# Side-chain replacements in a minibinder against a bacterial carrier domain-containing protein

The target, a bacterial carrier domain-containing protein, was represented by this sequence: MEEQIKGVVLTVIKKIAPEANLDHLKPNKSFRDQFDFDSIDFLNFALALQEKFAVKIPENDYPKLATLDGCIEYLKSKISAEVSARLLR

The starting design was an 88-residue minibinder: MRELIRRVQRAFPRSPKNRRPREELIEELKELVRAVRERLRGSPGDEELREILQMLAALAYYGSPDRAFTEREREILADVLREFERLV

Co-folded model of the target and the binder:
Amino acid sequence: MEEQIKGVVLTVIKKIAPEANLDHLKPNKSFRDQFDFDSIDFLNFALALQEKFAVKIPENDYPKLATLDGCIEYLKSKISAEVSARLLR
Amino acid sequence: MRELIRRVQRAFPRSPKNRRPREELIEELKELVRAVRERLRGSPGDEELREILQMLAALAYYGSPDRAFTEREREILADVLREFERLV
């Protein structure tokens, strides 16, 4: 699951910022600190993740998505919570 | 609400020579995000207001106190503030 999440996240980043060198991406640093990725790019990224993973990402959670590690952790938790909610019915 | 919008507009001069501290701007943007979220709670189906909330949140939370907003970010913020002012 974690590797699949990472793969989708990197694919979305590459689509939005095709000039980004993801080979040397530092997973615990903000994307904006590593390549040209402004707040508009970030919004498009967050909306794309919401669509790709079929989850809701409230704007209060946007700070959690600023790094690769943050994205993986958030999406793992969000996907697990949605599955658990269905099972608890 | 209009007073909060005007404070943010004053903190975001169109000139590239921004003289306001960036931390102050980010905190005012966060205050505006909270105000828009509150208004959306009363009108949860308002897609326009939701889009405004998402854009403001991206600007406020992805912005860094030690990094200038790009020209694109400044133009988008100005447009979003103008649109929000129309709605209030």
């Amino acid at each position: 699951m974690e590797e699949q999440i990472k793969g989708v996240v990197l694919t979305v980043i590459k689509k939005i910022a095709p000039e980004a060198n993801l080979d040397h991406l530092k997973p615990n640093k903000s994307f904006r600190d590593q390549f040209d990725f402004d707040s508009i790019d970030f919004l498009n990224f967050a909306l794309a993740l919401q669509e790709k993973f079929a989850v809701k990402i409230p704007e209060n959670d946007y700070p959690k998505l600023a790094t690769l590690d943050g994205c993986i952790e958030y999406l793992k938790s969000k996907i697990s919570a949605e599955v658990s909610a269905r099972l608890l019915r | 609400m209009r007073e909060l919008i005007r404070r943010v507009q004053r903190a975001f001069p169109r000139s590239p020579k921004n003289r306001r501290p960036r931390e102050e701007l980010i905190e005012e943007l966060k205050e505006l995000v909270r105000a828009v979220r509150e208004r959306l709670r009363g009108s949860p189906g308002d897609e326009e207001l939701r889009e405004i909330l998402q854009m403001l949140a991206a600007l406020a939370y992805y912005g860094s106190p030690d990094r200038a907003f790009t020209e694109r970010e400044r133009e988008i913020l100005a447009d979003v503030l103008r649109e929000f002012e129309r709605l209030v």

The site comprised target helix residues F31–D33, S39–L43, L47, E59, N60, Y62, P63 and A66, with loop residues S30, F37 and D38. Binder helix 3 lay across its largely hydrophobic portion, while helix 2, helix 4 and the loop before helix 4 supplied charged partners.

Every structure and binding outcome described here was predicted computationally, and none was measured. Each candidate was made from the running best, initially the starting design, and compared with it. Replacements always refer to binder residues.

## 1. A57→Y and E73→Q

The first candidate combined A57→Y in helix 3 with E73→Q in helix 4, and predicted affinity decreased sharply. A57 had rested against target E59 and Y62, while E73 had formed a salt bridge with target R32 and hydrogen bonds to the side chain and backbone of target S39. No reliable pose emerged, so crowding by tyrosine and loss of the negative charge both remained possible causes.

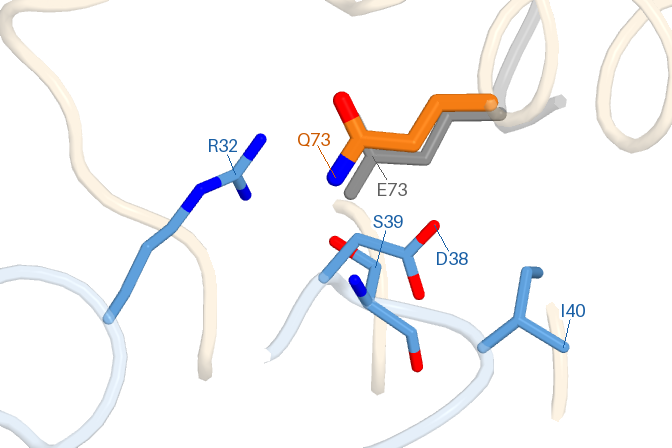
E73→Q laid onto the earlier design's pose, with the old side chain in gray, the new in orange and target R32, D38, S39 and I40 in blue. Only one of the repeated predictions is pictured each time, with dashes for its possible hydrogen bonds; the text counts only contacts that most of the models share.

## 2. I76→D

The replacement I76→D in helix 4 left predicted affinity essentially unchanged. Aspartate contacted target I40 as isoleucine had, suggesting that this contact depended little on hydrophobicity. The running best kept isoleucine.

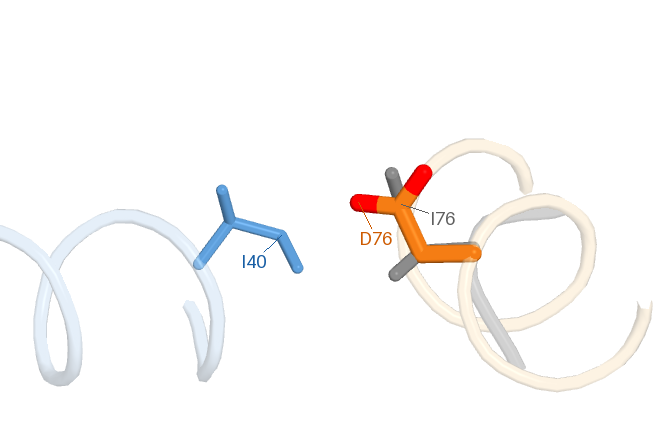
I76→D beside target I40.

## 3. A58→G

With A58→G in helix 3, predicted affinity decreased. The alanine methyl group had sat against target L43, whereas glycine only grazed target S39 and Y62. Binder Q54 picked up the L43 contact, but binder A57 lost target Y62, and binder Y62 lost its hydrogen bond to the target F37 backbone. Glycine may have loosened both the packing and the helix.

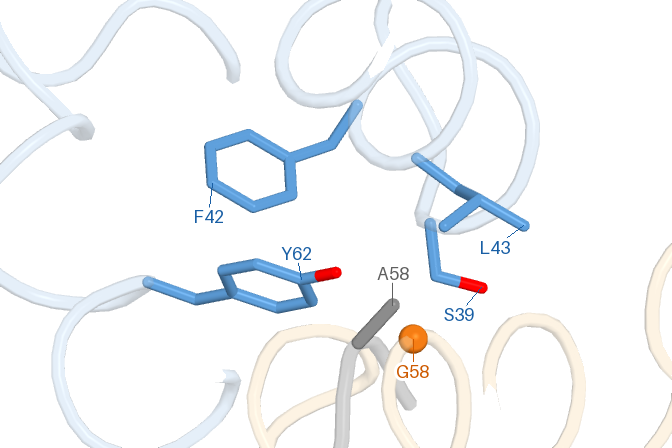
A58→G among target S39, F42, L43 and Y62.

## 4. L59→H and E75→R

Pairing L59→H in helix 3 with E75→R in helix 4 increased predicted affinity. Histidine lay against target S39, as leucine had, and neither residue at position 75 made lasting contact with the target. A polar ring may suit serine better, and the charge reversal may complement a mostly acidic site, but the two effects were not separated. Both replacements were carried forward.

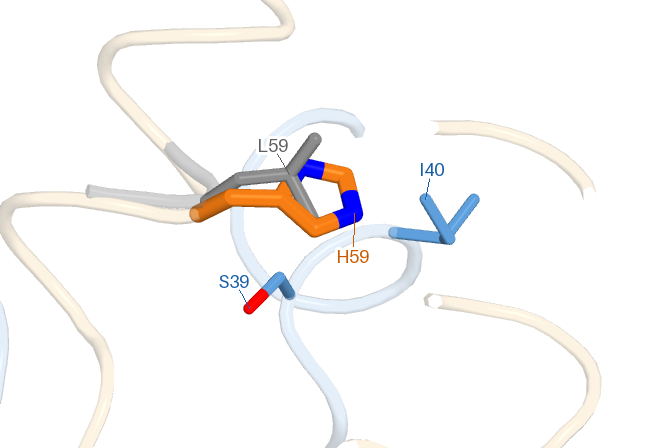
L59→H near target S39 and I40.

## 5. R72→Y

Predicted affinity decreased after R72→Y in helix 4. Arginine had formed salt bridges with target D38 and D41 while leaning on target I40. Tyrosine preserved only the I40 contact, and binder T70 also lost its hydrogen bond to target D38. A neutral ring was apparently a poor substitute for a cation beside two carboxylates.

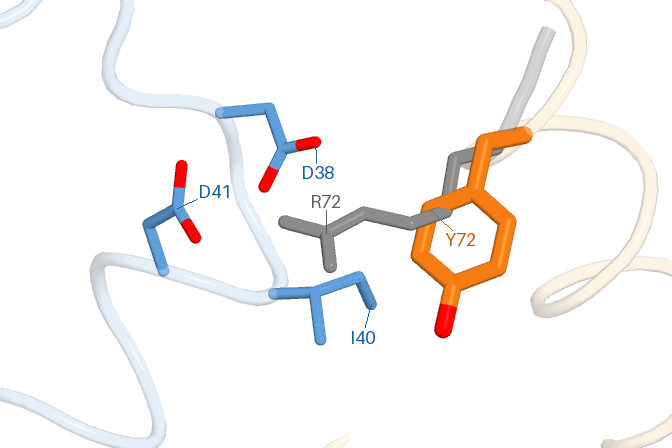
R72→Y with target D38, I40 and D41.

## 6. Y62→F

Removing a hydroxyl from helix 3 through Y62→F increased predicted affinity, and this candidate became the running best. Tyrosine had hydrogen-bonded to the backbone of target R32 and F37. Phenylalanine gave up those bonds and a contact with target S39 but stayed against target R32, F37, D38, F42 and A66. The hydroxyl's bonds may not have repaid the cost of withdrawing it from water into a partly hydrophobic pocket.

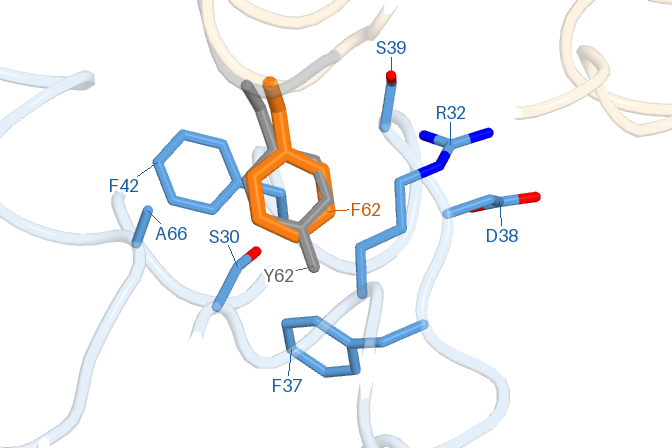
Y62→F among target R32, F37, D38, S39, F42 and A66.

## 7. R37→S

The candidate carrying R37→S in helix 2 showed a decrease in predicted affinity. Arginine had supplied a salt bridge to target E59 and a hydrogen bond to target N60, whereas the short, neutral serine scarcely reached N60. Binder Q54 gained contact with target E59, and binder F62 exchanged target R32, F37 and D38 for target Y62. The arginine therefore seemed to help seat the binder beyond its own contacts.

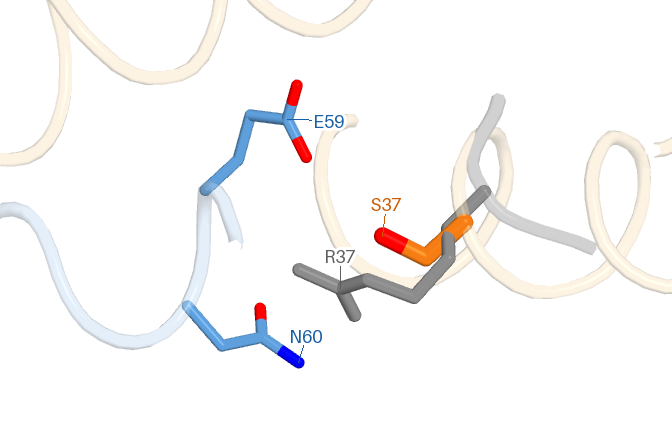
R37→S opposite target E59 and N60.

## 8. R37→L and R67→W

Together, R37→L in helix 2 and R67→W in the loop produced a large decrease in predicted affinity. R37 had engaged target E59 and N60. R67 had formed a salt bridge with target D33 and had lain along target R32, hydrogen-bonding to its backbone. The candidate could not be placed with confidence. Losing two salt bridges was a plausible cause, although each replacement's share was unknown.

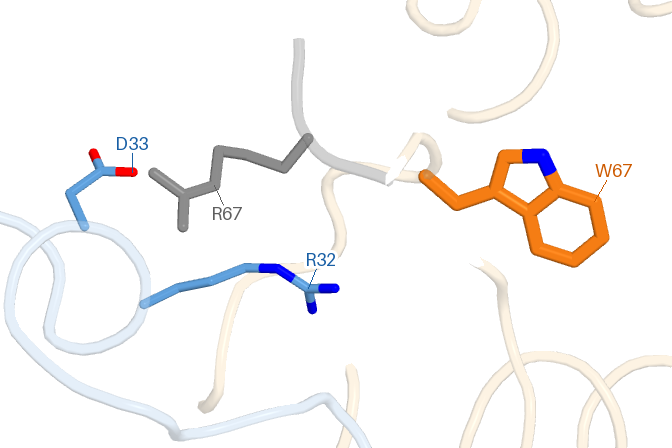
R67→W laid onto the earlier design's pose, near target R32 and D33.

## 9. E73→N

On its own, E73→N in helix 4 decreased predicted affinity greatly. Asparagine retained only a contact with target D38, losing the salt bridge to target R32 and both hydrogen bonds to target S39. That network probably outweighed any repulsion between glutamate and the nearby D38, and a shorter, neutral amide did not reproduce it.

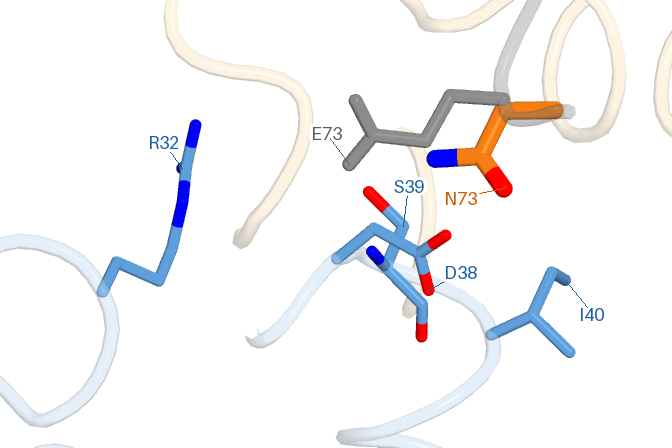
E73→N with target R32, D38, S39 and I40.

## 10. I76→V

Predicted affinity held roughly steady with I76→V in helix 4. The smaller valine still met target I40, which binder E73 now touched as well. As with aspartate, the position appeared tolerant, and the replacement was not retained.

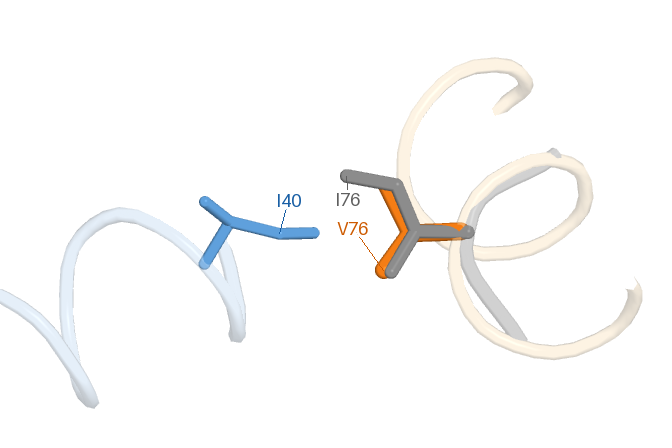
I76→V next to target I40.

## 11. T70→Y

A steep decrease in predicted affinity followed T70→Y in the loop. Threonine had touched and hydrogen-bonded to target D38, but tyrosine found no stable partner. The binder shifted, and its F62 left target R32, F37 and D38 for target Y62. The bulky ring may have been incompatible with the earlier seating of the loop.

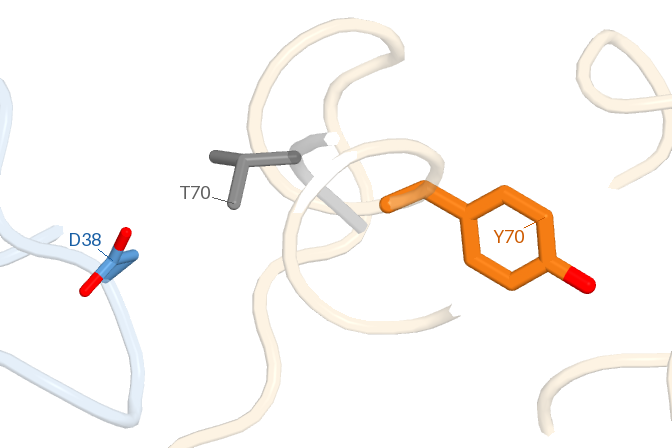
T70→Y near target D38.

## 12. F62→L and F69→E

When F62→L in helix 3 accompanied F69→E in the loop, predicted affinity decreased. Leucine kept target R32, D38 and F42 and gained target S39, but lost target F37 and A66. Binder position 69 only brushed target R32 before and after. Poorer filling of the pocket was a reasonable explanation, though the added charge could also have contributed.

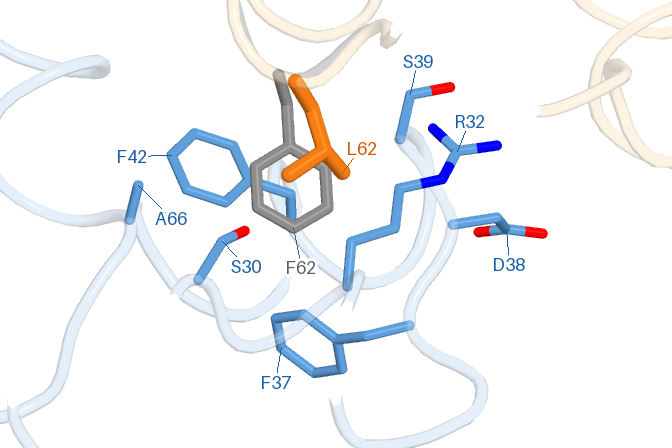
F62→L among target R32, F37, D38, S39, F42 and A66.

## 13. F62→D

With F62→D in helix 3, predicted affinity decreased drastically. Phenylalanine had contacted target R32, F37, D38, F42 and A66, and no trustworthy pose was obtained for aspartate. The replacement presumably removed aromatic packing while bringing a carboxylate toward hydrophobic side chains and the like-charged target D38.

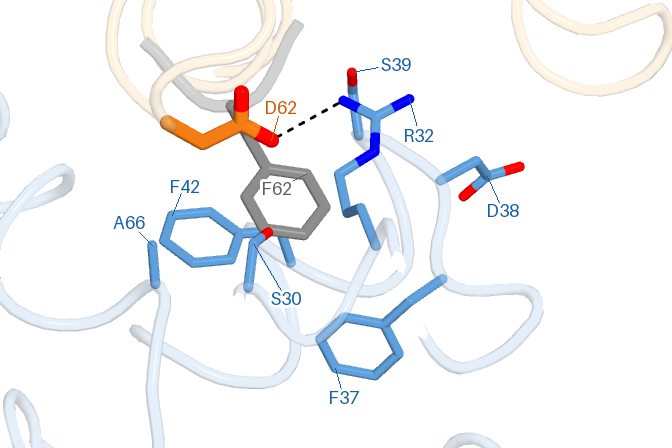
F62→D with target R32, F37, D38, F42 and A66.

## 14. A58→T

The replacement A58→T in helix 3 strongly decreased predicted affinity. Threonine kept alanine's contact and backbone hydrogen bond with target S39 and added contacts with target L43 and Y62. However, binder A57 lost target Y62, and binder F62 reached that residue while losing target R32 and F37. The branched side chain may have wedged the helix out of place. Given the glycine result, alanine seemed to offer a suitable size and helix preference.

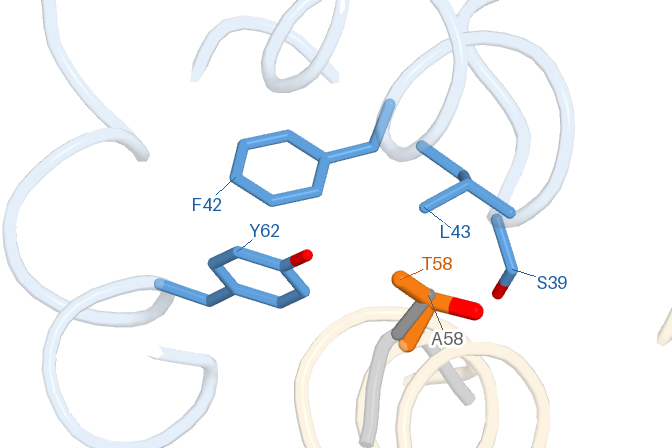
A58→T among target S39, F42, L43 and Y62.

## 15. R37→K and Q54→T

Combining R37→K in helix 2 with Q54→T in helix 3 led to a large decrease in predicted affinity. Lysine kept the hydrogen bond to target N60 but not the salt bridge to target E59, while threonine contacted target L43 as glutamine had. Binder F62 traded target R32 and F37 for target S39 and Y62. Target S39 also lost binder H59 and gained a hydrogen bond from the binder G63 backbone. Charge alone may not replace arginine's reach and geometry, although Q54→T could share responsibility.

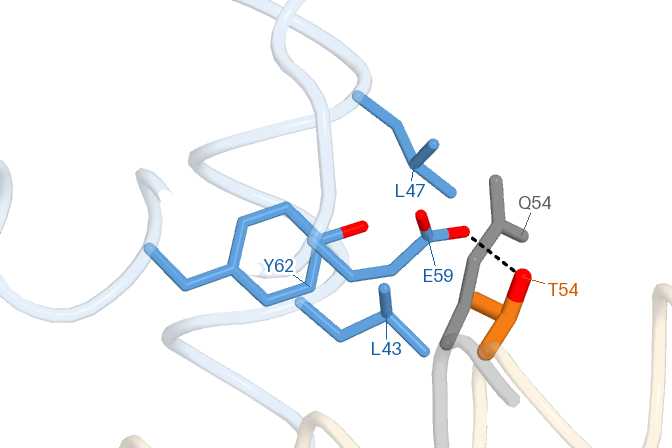
Q54→T near target L43, L47, E59 and Y62.

## 16. E73→R

Reversing a charge in helix 4 through E73→R decreased predicted affinity severely. Glutamate had engaged target R32 and S39, and the arginine candidate had no dependable pose. Although arginine might have paired with target D38, it would be expected to repel R32 and could not accept the hydrogen bonds from S39.

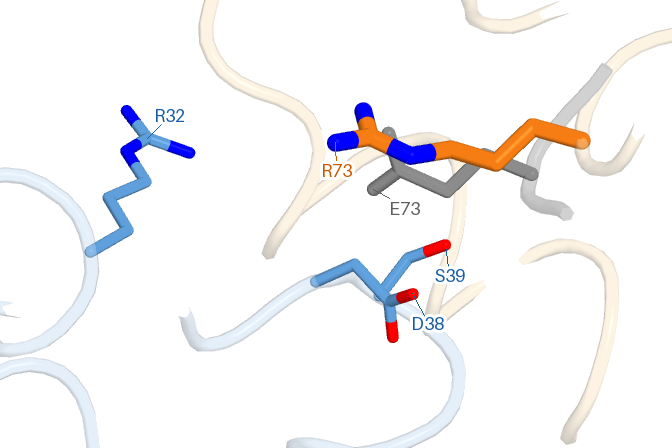
E73→R with target R32, D38 and S39.

## 17. R22→M

Predicted affinity increased with R22→M in helix 2, and the replacement was kept. Neither side chain contacted the target consistently. Binder F62 gained a contact with target F31, but the contacts did not explain how position 22 exerted its effect.

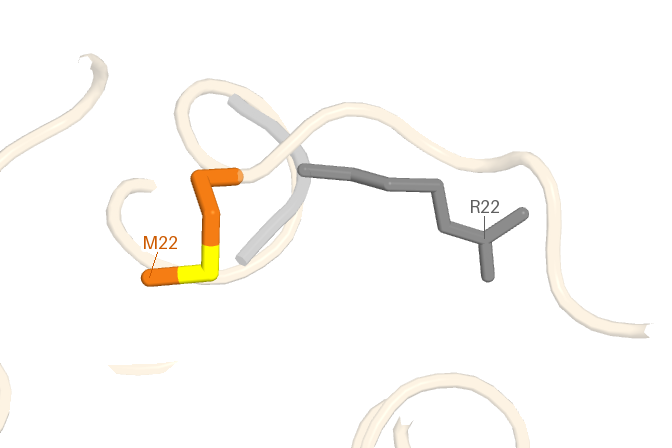
R22→M, with no target residue close enough to be drawn.

## The resulting design and the target's preferences

The best design overall carried R22→M, L59→H, Y62→F and E75→R. Its interface was confidently modelled, and its predicted affinity was far above that of the starting design.

Its sequence was: MRELIRRVQRAFPRSPKNRRPMEELIEELKELVRAVRERLRGSPGDEELREILQMLAAHAYFGSPDRAFTERERRILADVLREFERLV

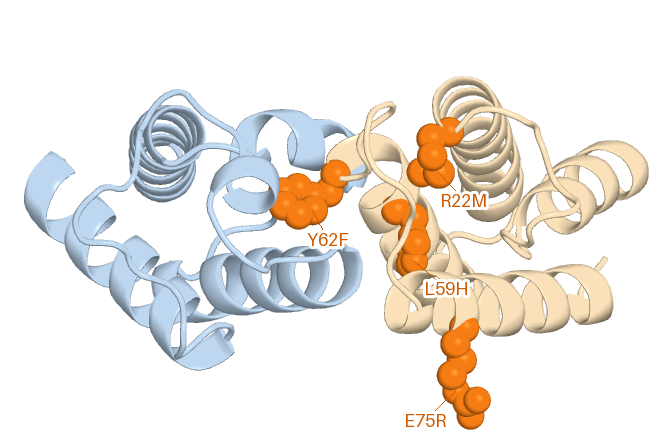
The whole final complex, with the target in pale blue, the binder in pale orange and side chains that differ from the start as orange spheres.

The predictions favored a closely fitted helix 3, with phenylalanine at binder position 62 against target F31, R32, F37, D38, F42 and A66. They preferred alanine at binder position 58, beside target S39 and L43, to either glycine or threonine.

Around this core, they favored specific charged partners: binder R37 for target E59 and N60, binder R72 for target D38 and D41, and binder E73 for target R32 and S39. Binder R67 paired with target D33, although it was never replaced alone. Binder position 70 favored threonine over tyrosine, even though it was not among the final contacts, whereas position 76 accepted isoleucine, valine or aspartate. Binder H59 and R75 were supported only as a pair, and M22 without a clear structural reason.

The changes to avoid, according to the predictions, were removing or reversing the charges at binder positions 37, 72 and 73, placing an acid at position 62, and adding bulk at positions 58 or 70. Several candidates with lower predicted affinity also parted binder F62 from target R32 and F37, which suggested that replacements elsewhere should preserve the seating of that ring.